A tryptophan on one of the target's helices marks the binding site on the small subunit of bacterial anthranilate 1,2-dioxygenase. Facing it is a 67-residue, three-helix minibinder. All structures and binding outcomes here come from computation, and none has been measured.

Target sequence: MITDTANEIRAIDDLLGRYSRVLDDQDWEQWPDLFAQECSYTVHTLDNIQRDLPLAYMYDDNRARVLDRIKFITEVWAGTIEPYRTRHVTQRTEAASLDGARWTIRSNFQVSFTENDSLSGLLATGYYEDVVELTTDGARFTSRAVRLDSMPARYLVYPL

Starting binder: MKKMKITEEMKEEIARMVKQGHPVLLMSLVGRASDKPTKDADLVKELFKLWKKDPDEAVKKLIEEIQ

Every mutation is made in the binder, on the best design so far, called the parent sequence.

Problem. Val24, in binder helix 2, rests against the target's Tyr155 and Leu156. Would the V24A mutant be predicted to bind less well than the parent sequence?

Solution. No, about as well. Ala24 touches target Met58 and Leu156 and forms a backbone hydrogen bond with the latter, while binder His22 picks up Tyr155. These contacts may offset the lost bulk.

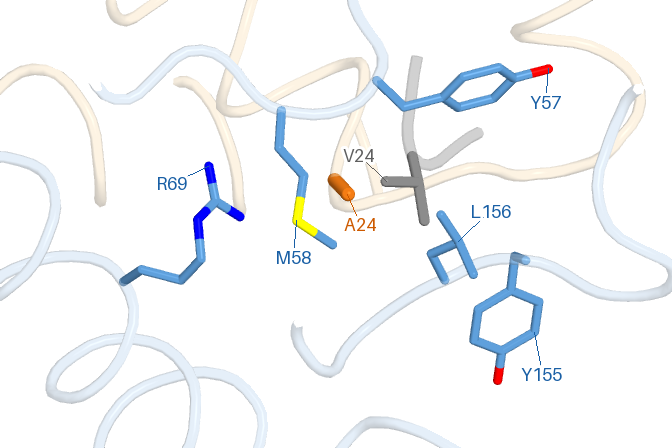
V24A, with the old side chain gray, the new one orange, and target residues including Met58, Tyr155 and Leu156 blue. Here and below, any dashes link polar atoms that lie close in one sampled model; only those that persist from model to model count as bonds in the text.

Problem. The backbone of Gly31, in binder helix 2, hydrogen-bonds to target Arg65. Does G31D strengthen the modelled hold on the target?

Solution. No, predicted binding stays roughly where it was. Asp31 sits near the like charge of target Asp68 but keeps the backbone bond, which is probably what matters here.

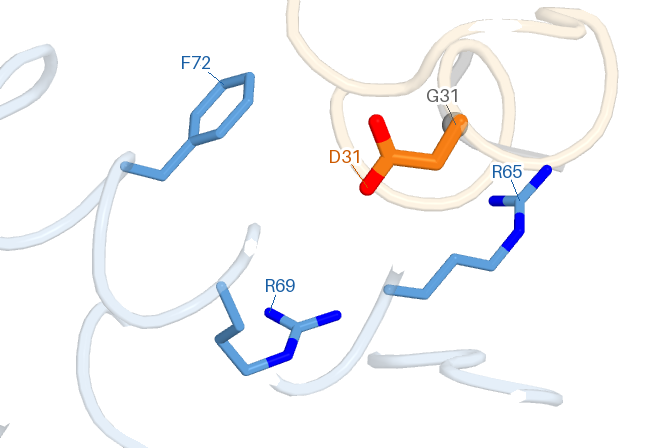
G31D beside target Arg65, Arg69 and Phe72.

Problem. Phe48, in binder helix 3, lies against target Trp77, Ile81 and Tyr155. Can the F48W mutant out-bind the parent sequence in the prediction?

Solution. No, it ties. Trp48 keeps Trp77 and Ile81 and trades Tyr155 for target Thr80. Either aromatic side chain seems able to cover this largely nonpolar patch.

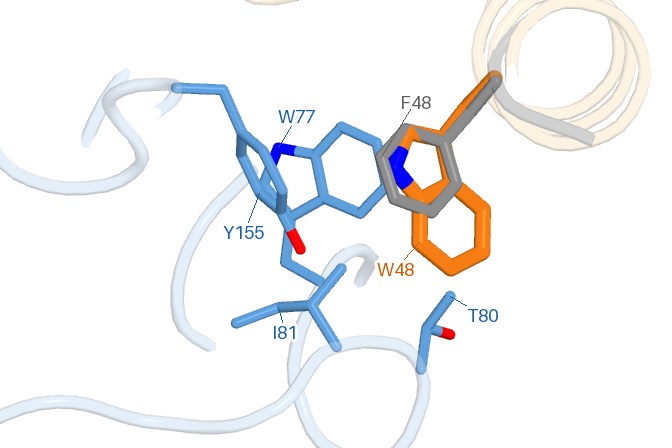
F48W with target Trp77, Thr80, Ile81 and Tyr155.

Problem. Ile14, in binder helix 1, contacts target Leu55. Judge the I14F mutant: does predicted binding drop?

Solution. Yes, it drops. Phe14 still meets Leu55, so the contacts leave the loss unexplained. The rigid ring may simply fit less comfortably.

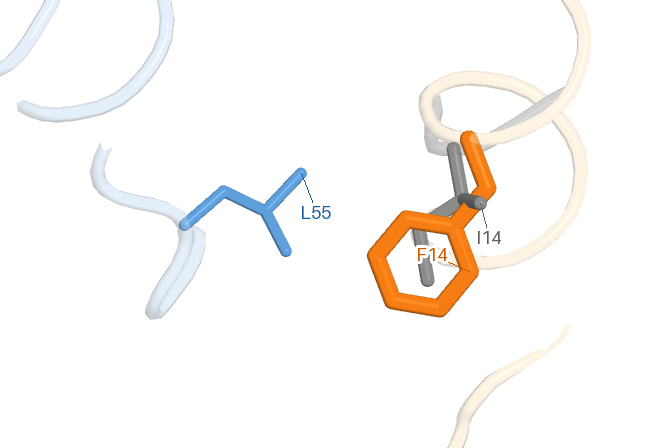
I14F next to target Leu55.

Problem. Ser28, in binder helix 2, hydrogen-bonds to the backbone of target Ala56 and touches Tyr57. Would the S28W mutant be expected to bind less well than the parent sequence?

Solution. No, about as well. Trp28 loses the hydrogen bond and only grazes target Ala56, Met58 and Tyr59. The contacts do not show why this is tolerated.

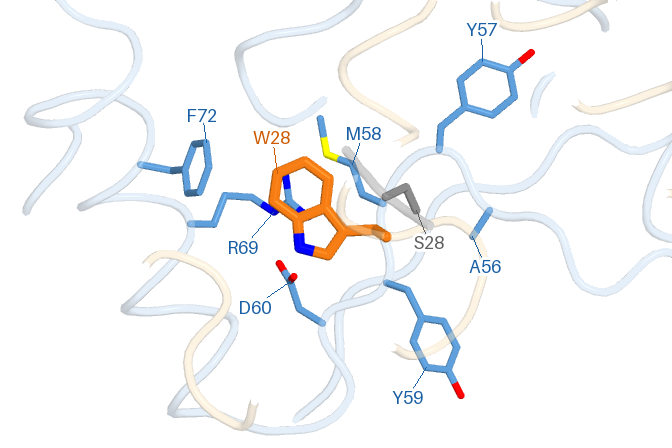
S28W with the target stretch from Ala56 to Asp60.

Problem. His22, in a binder loop, touches target Tyr57, Met151 and Pro152, and hydrogen-bonds to that proline's backbone. Does H22S strengthen predicted binding?

Solution. No, it stays roughly level. Ser22 retains only Tyr57, suggesting that the histidine's other contacts add little in this setting. The starting binder remains the parent sequence.

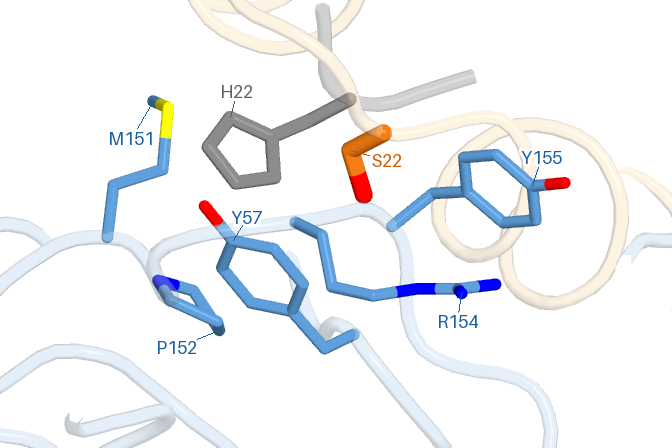
H22S near target Tyr57, Met151 and Pro152.

Problem. Arg32, in binder helix 2, leans on target Tyr59. Can the R32Q mutant out-bind the parent sequence in the model?

Solution. Yes, it can, and R32Q is carried forward. Gln32 keeps Tyr59 and hydrogen-bonds to the backbone of target Pro54 and Ala56. Its shorter, neutral side chain probably suits this exposed main chain. Elsewhere, binder Pro23, Val24 and Met27 gain contacts, while Glu13 and His22 lose hydrogen bonds and Ala41 leaves target Val76.

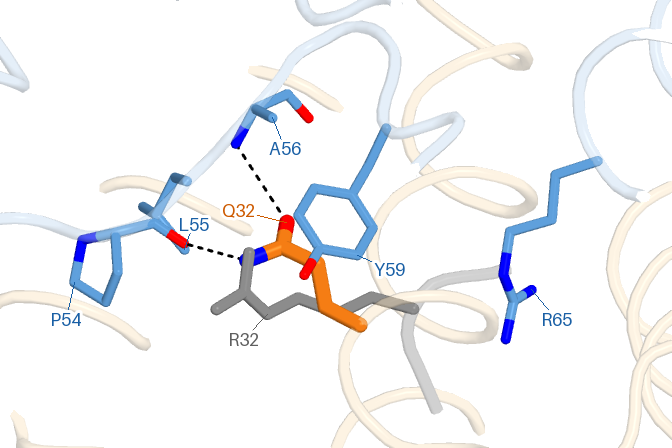
R32Q with target Pro54, Ala56 and Tyr59.

Problem. In the new parent sequence, binder Phe48 covers target Trp77, Thr80 and Ile81. Judge the F48R mutant: does computed binding drop?

Solution. Yes, it drops. Arg48 keeps Trp77 and hydrogen-bonds to the Thr80 backbone, but both it and binder Pro23 lose Ile81. Since tryptophan is tolerated here, the patch appears to prefer an aromatic surface to a charge.

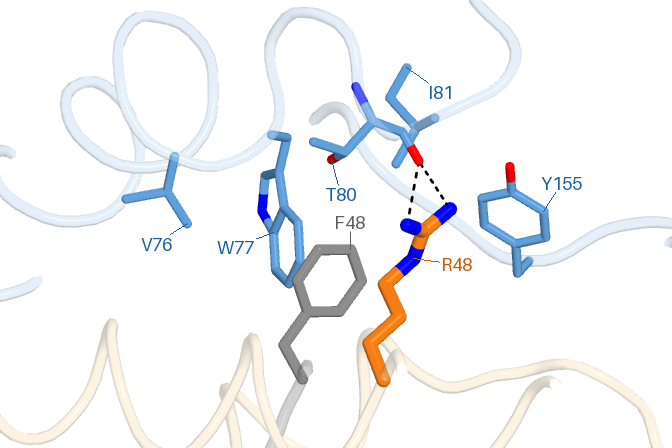
F48R facing target Trp77, Thr80 and Ile81.

Problem. Glu13, in binder helix 1, forms a salt bridge with target Arg51 and touches Asn48, Leu53 and Leu55. Would the E13K mutant be predicted to bind less well than the parent sequence?

Solution. Yes, less well. Lys13 gains a salt bridge to target Asp47 and a hydrogen bond to Asn48, but leaves Leu53 and brings a positive charge near Arg51. Binder Ser28 also loses target Tyr57. Turning attraction to Arg51 into repulsion likely outweighs the gains.

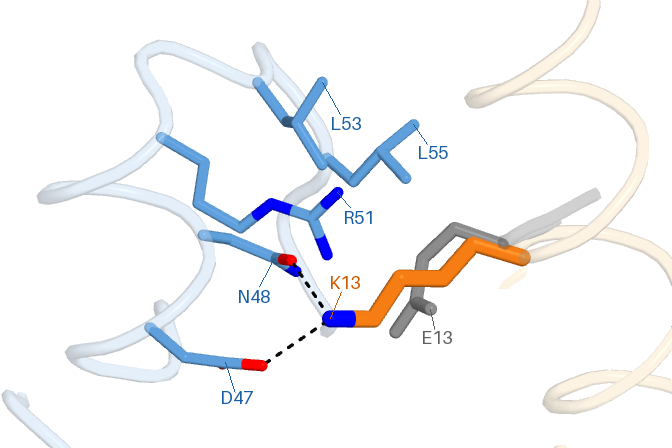
E13K among target Asp47, Asn48 and Arg51.

Problem. Lys39, in the binder loop between helices 2 and 3, makes no lasting contact with the target. Does K39T strengthen the modelled grip?

Solution. Yes, predicted binding strengthens, and K39T joins R32Q in the parent sequence. Thr39 hydrogen-bonds to target Asp68 through both backbone and side chain, and nestles against Phe72. Binder Lys36 and Pro37 gain backbone bonds to target Arg65 and Asn62 respectively, while binder Ser34 gives up its bond to Arg65. The short hydroxyl side chain plausibly seats the whole loop.

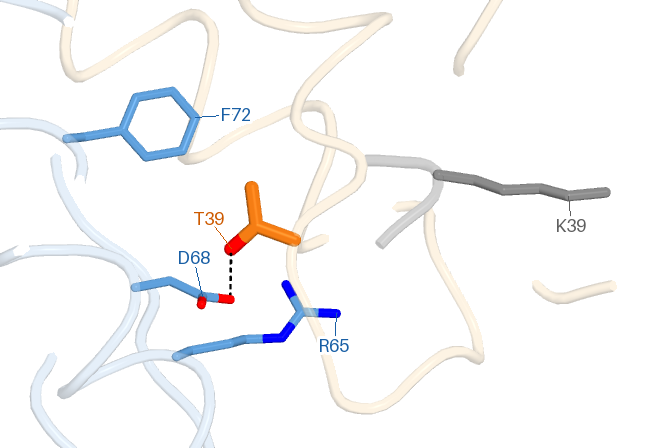
K39T, with the old binder laid onto the new pose, near target Arg65, Asp68 and Phe72.

Problem. Val44, in binder helix 3, touches target Phe72. Can the V44Y mutant out-bind the parent sequence in the prediction?

Solution. No, it falls far short. Tyr44 reaches target Trp77 as well as Phe72, but binder Pro23, Pro37 and Ala41 lose their contacts with target Ile81, Arg65 and Phe72, respectively. The large ring may wedge the surfaces apart.

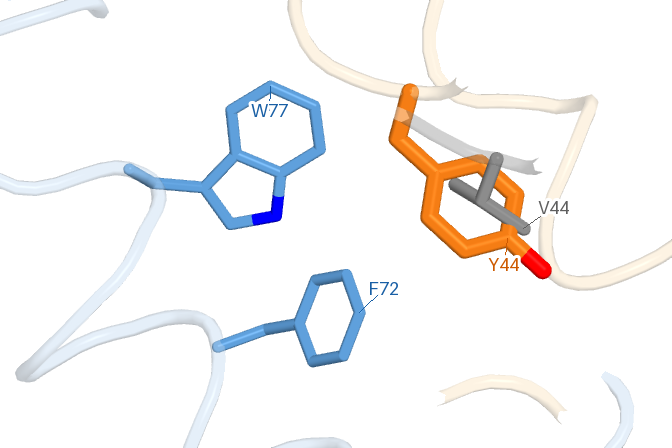
V44Y against target Phe72 and Trp77.

Problem. Binder Ser28 now touches target Tyr57 and Met58 and still bonds to the Ala56 backbone. Judge the S28Y mutant: does predicted binding drop?

Solution. Yes, it drops steeply. Tyr28 exchanges those contacts for target Tyr59, and binder Gln32 loses its bonds to the target backbone. The ring probably disrupts a close fit that is absent from the starting binder, which lacks Gln32 and tolerates tryptophan here.

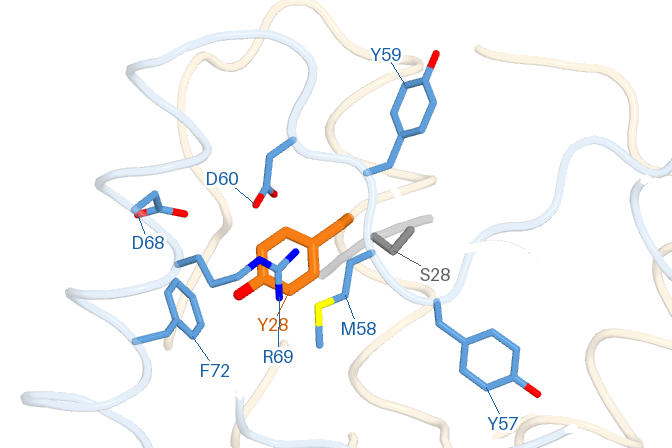
S28Y alongside target Tyr57, Met58 and Tyr59.

Problem. S28L puts a nonpolar side chain in place of the same serine, with its bond to target Ala56. Does it strengthen computed binding?

Solution. No, predicted binding gets much weaker. Leu28 still touches target Tyr57 and Met58, but the hydrogen bond is gone, and binder Pro23 and Val24 lose contacts. In this parent sequence, both the added bulk and the missing hydroxyl may be costly.

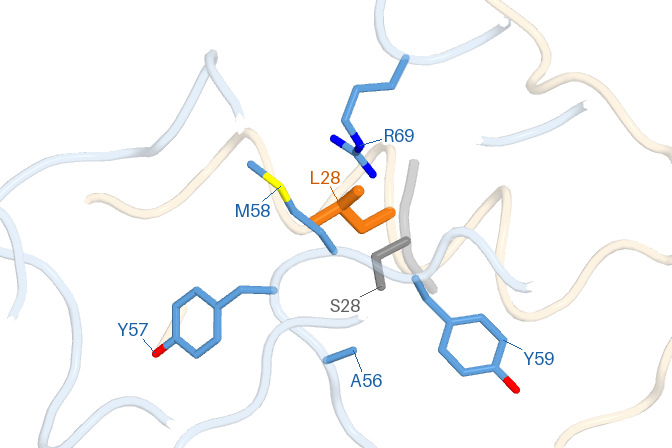
S28L with target Ala56, Tyr57 and Met58.

Problem. Pro37, in the binder loop before helix 3, hydrogen-bonds through its backbone to target Asn62 and Arg65. Can the P37S mutant out-bind the parent sequence in the model?

Solution. No, it falls short. Ser37 merely brushes target Asn62, Ala64 and Arg65. Proline's ring restricts the backbone and may hold the loop in position for bonding.

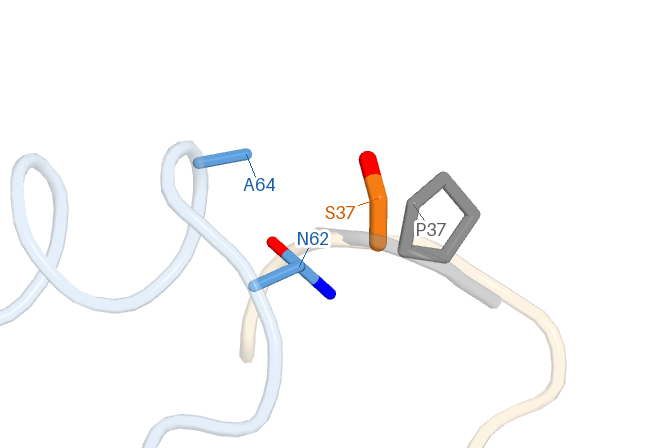
P37S near target Asn62 and Ala64.

Problem. S28V replaces binder Ser28, bonded to target Ala56 and touching Tyr57 and Met58, with a small branched residue. Would this mutant be expected to bind less well than the parent sequence?

Solution. Yes, less well, though the predicted loss is smaller than with leucine or tyrosine. Val28 touches Ala56 and Met58 without a hydrogen bond. In this parent sequence, a smaller size seems to limit the damage without making up for the hydroxyl.

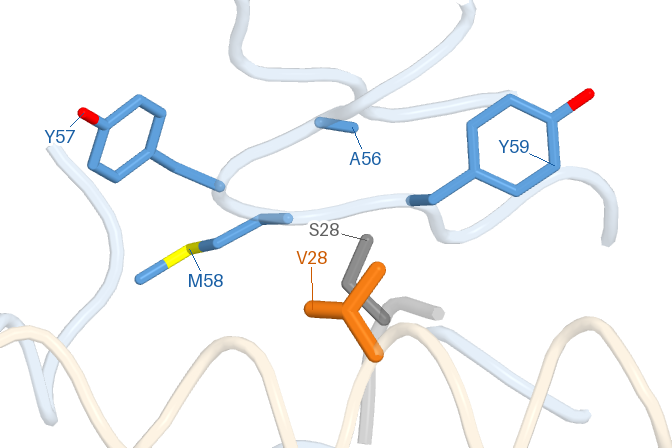
S28V beside target Ala56, Tyr57, Met58 and Tyr59.

Problem. Leu25, in binder helix 2, only skims target Ala56 and Tyr57. Judge the L25V mutant: does predicted binding drop?

Solution. No, it climbs, and L25V is kept. Val25 settles against Tyr57, while binder Met10 reaches target Leu55 and binder Glu13 regains its hydrogen bond to target Asn48. The shorter side chain may let helices 1 and 2 sit more snugly on the target.

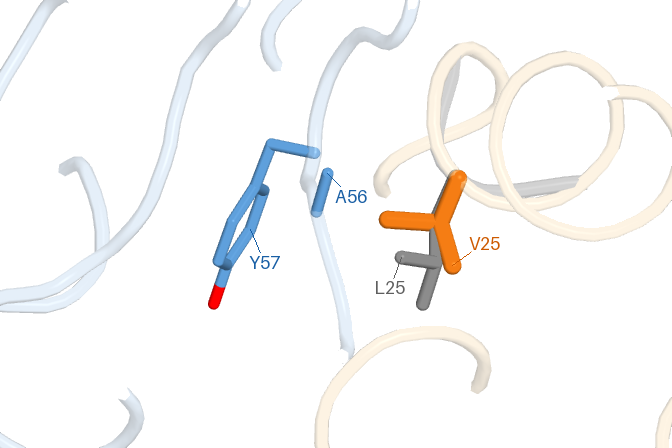
L25V with target Ala56 and Tyr57.

The best design overall combines L25V, R32Q and K39T. It is predicted to bind far better than the start, with a confidently modelled interface.

Final binder: MKKMKITEEMKEEIARMVKQGHPVVLMSLVGQASDKPTTDADLVKELFKLWKKDPDEAVKKLIEEIQ

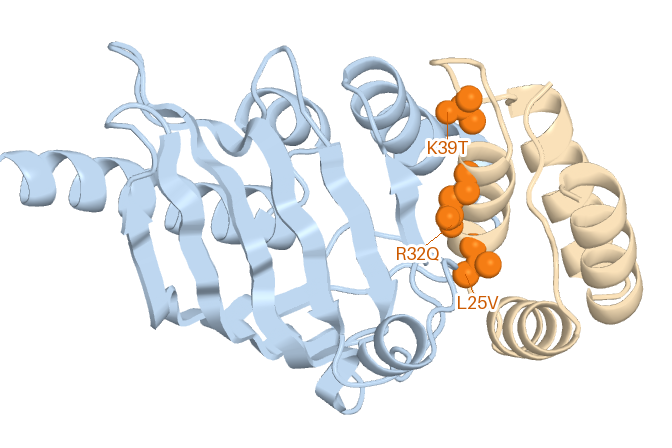
The final complex, with the target pale blue, the binder pale orange and the side chains that differ from the start as orange spheres.

The predictions favor compact side chains along the target's Pro54 to Tyr59 stretch: valine at binder position 25, with serine at 28 and glutamine at 32 to bond to the backbone. In the binder loop, they favor Pro37 and Thr39, facing target Asn62, Arg65 and Asp68. Binder position 13 does better with glutamate opposite target Arg51, and position 48 with an aromatic ring over target Trp77 and Ile81. Binder positions 22, 24 and 31 accept the mutations tried in the starting sequence. The predictions argue against a positive charge at 13 or 48, large rings at 14 or 44, loosening the loop at 37, and replacing Ser28 with anything larger once Gln32 and Thr39 are in place.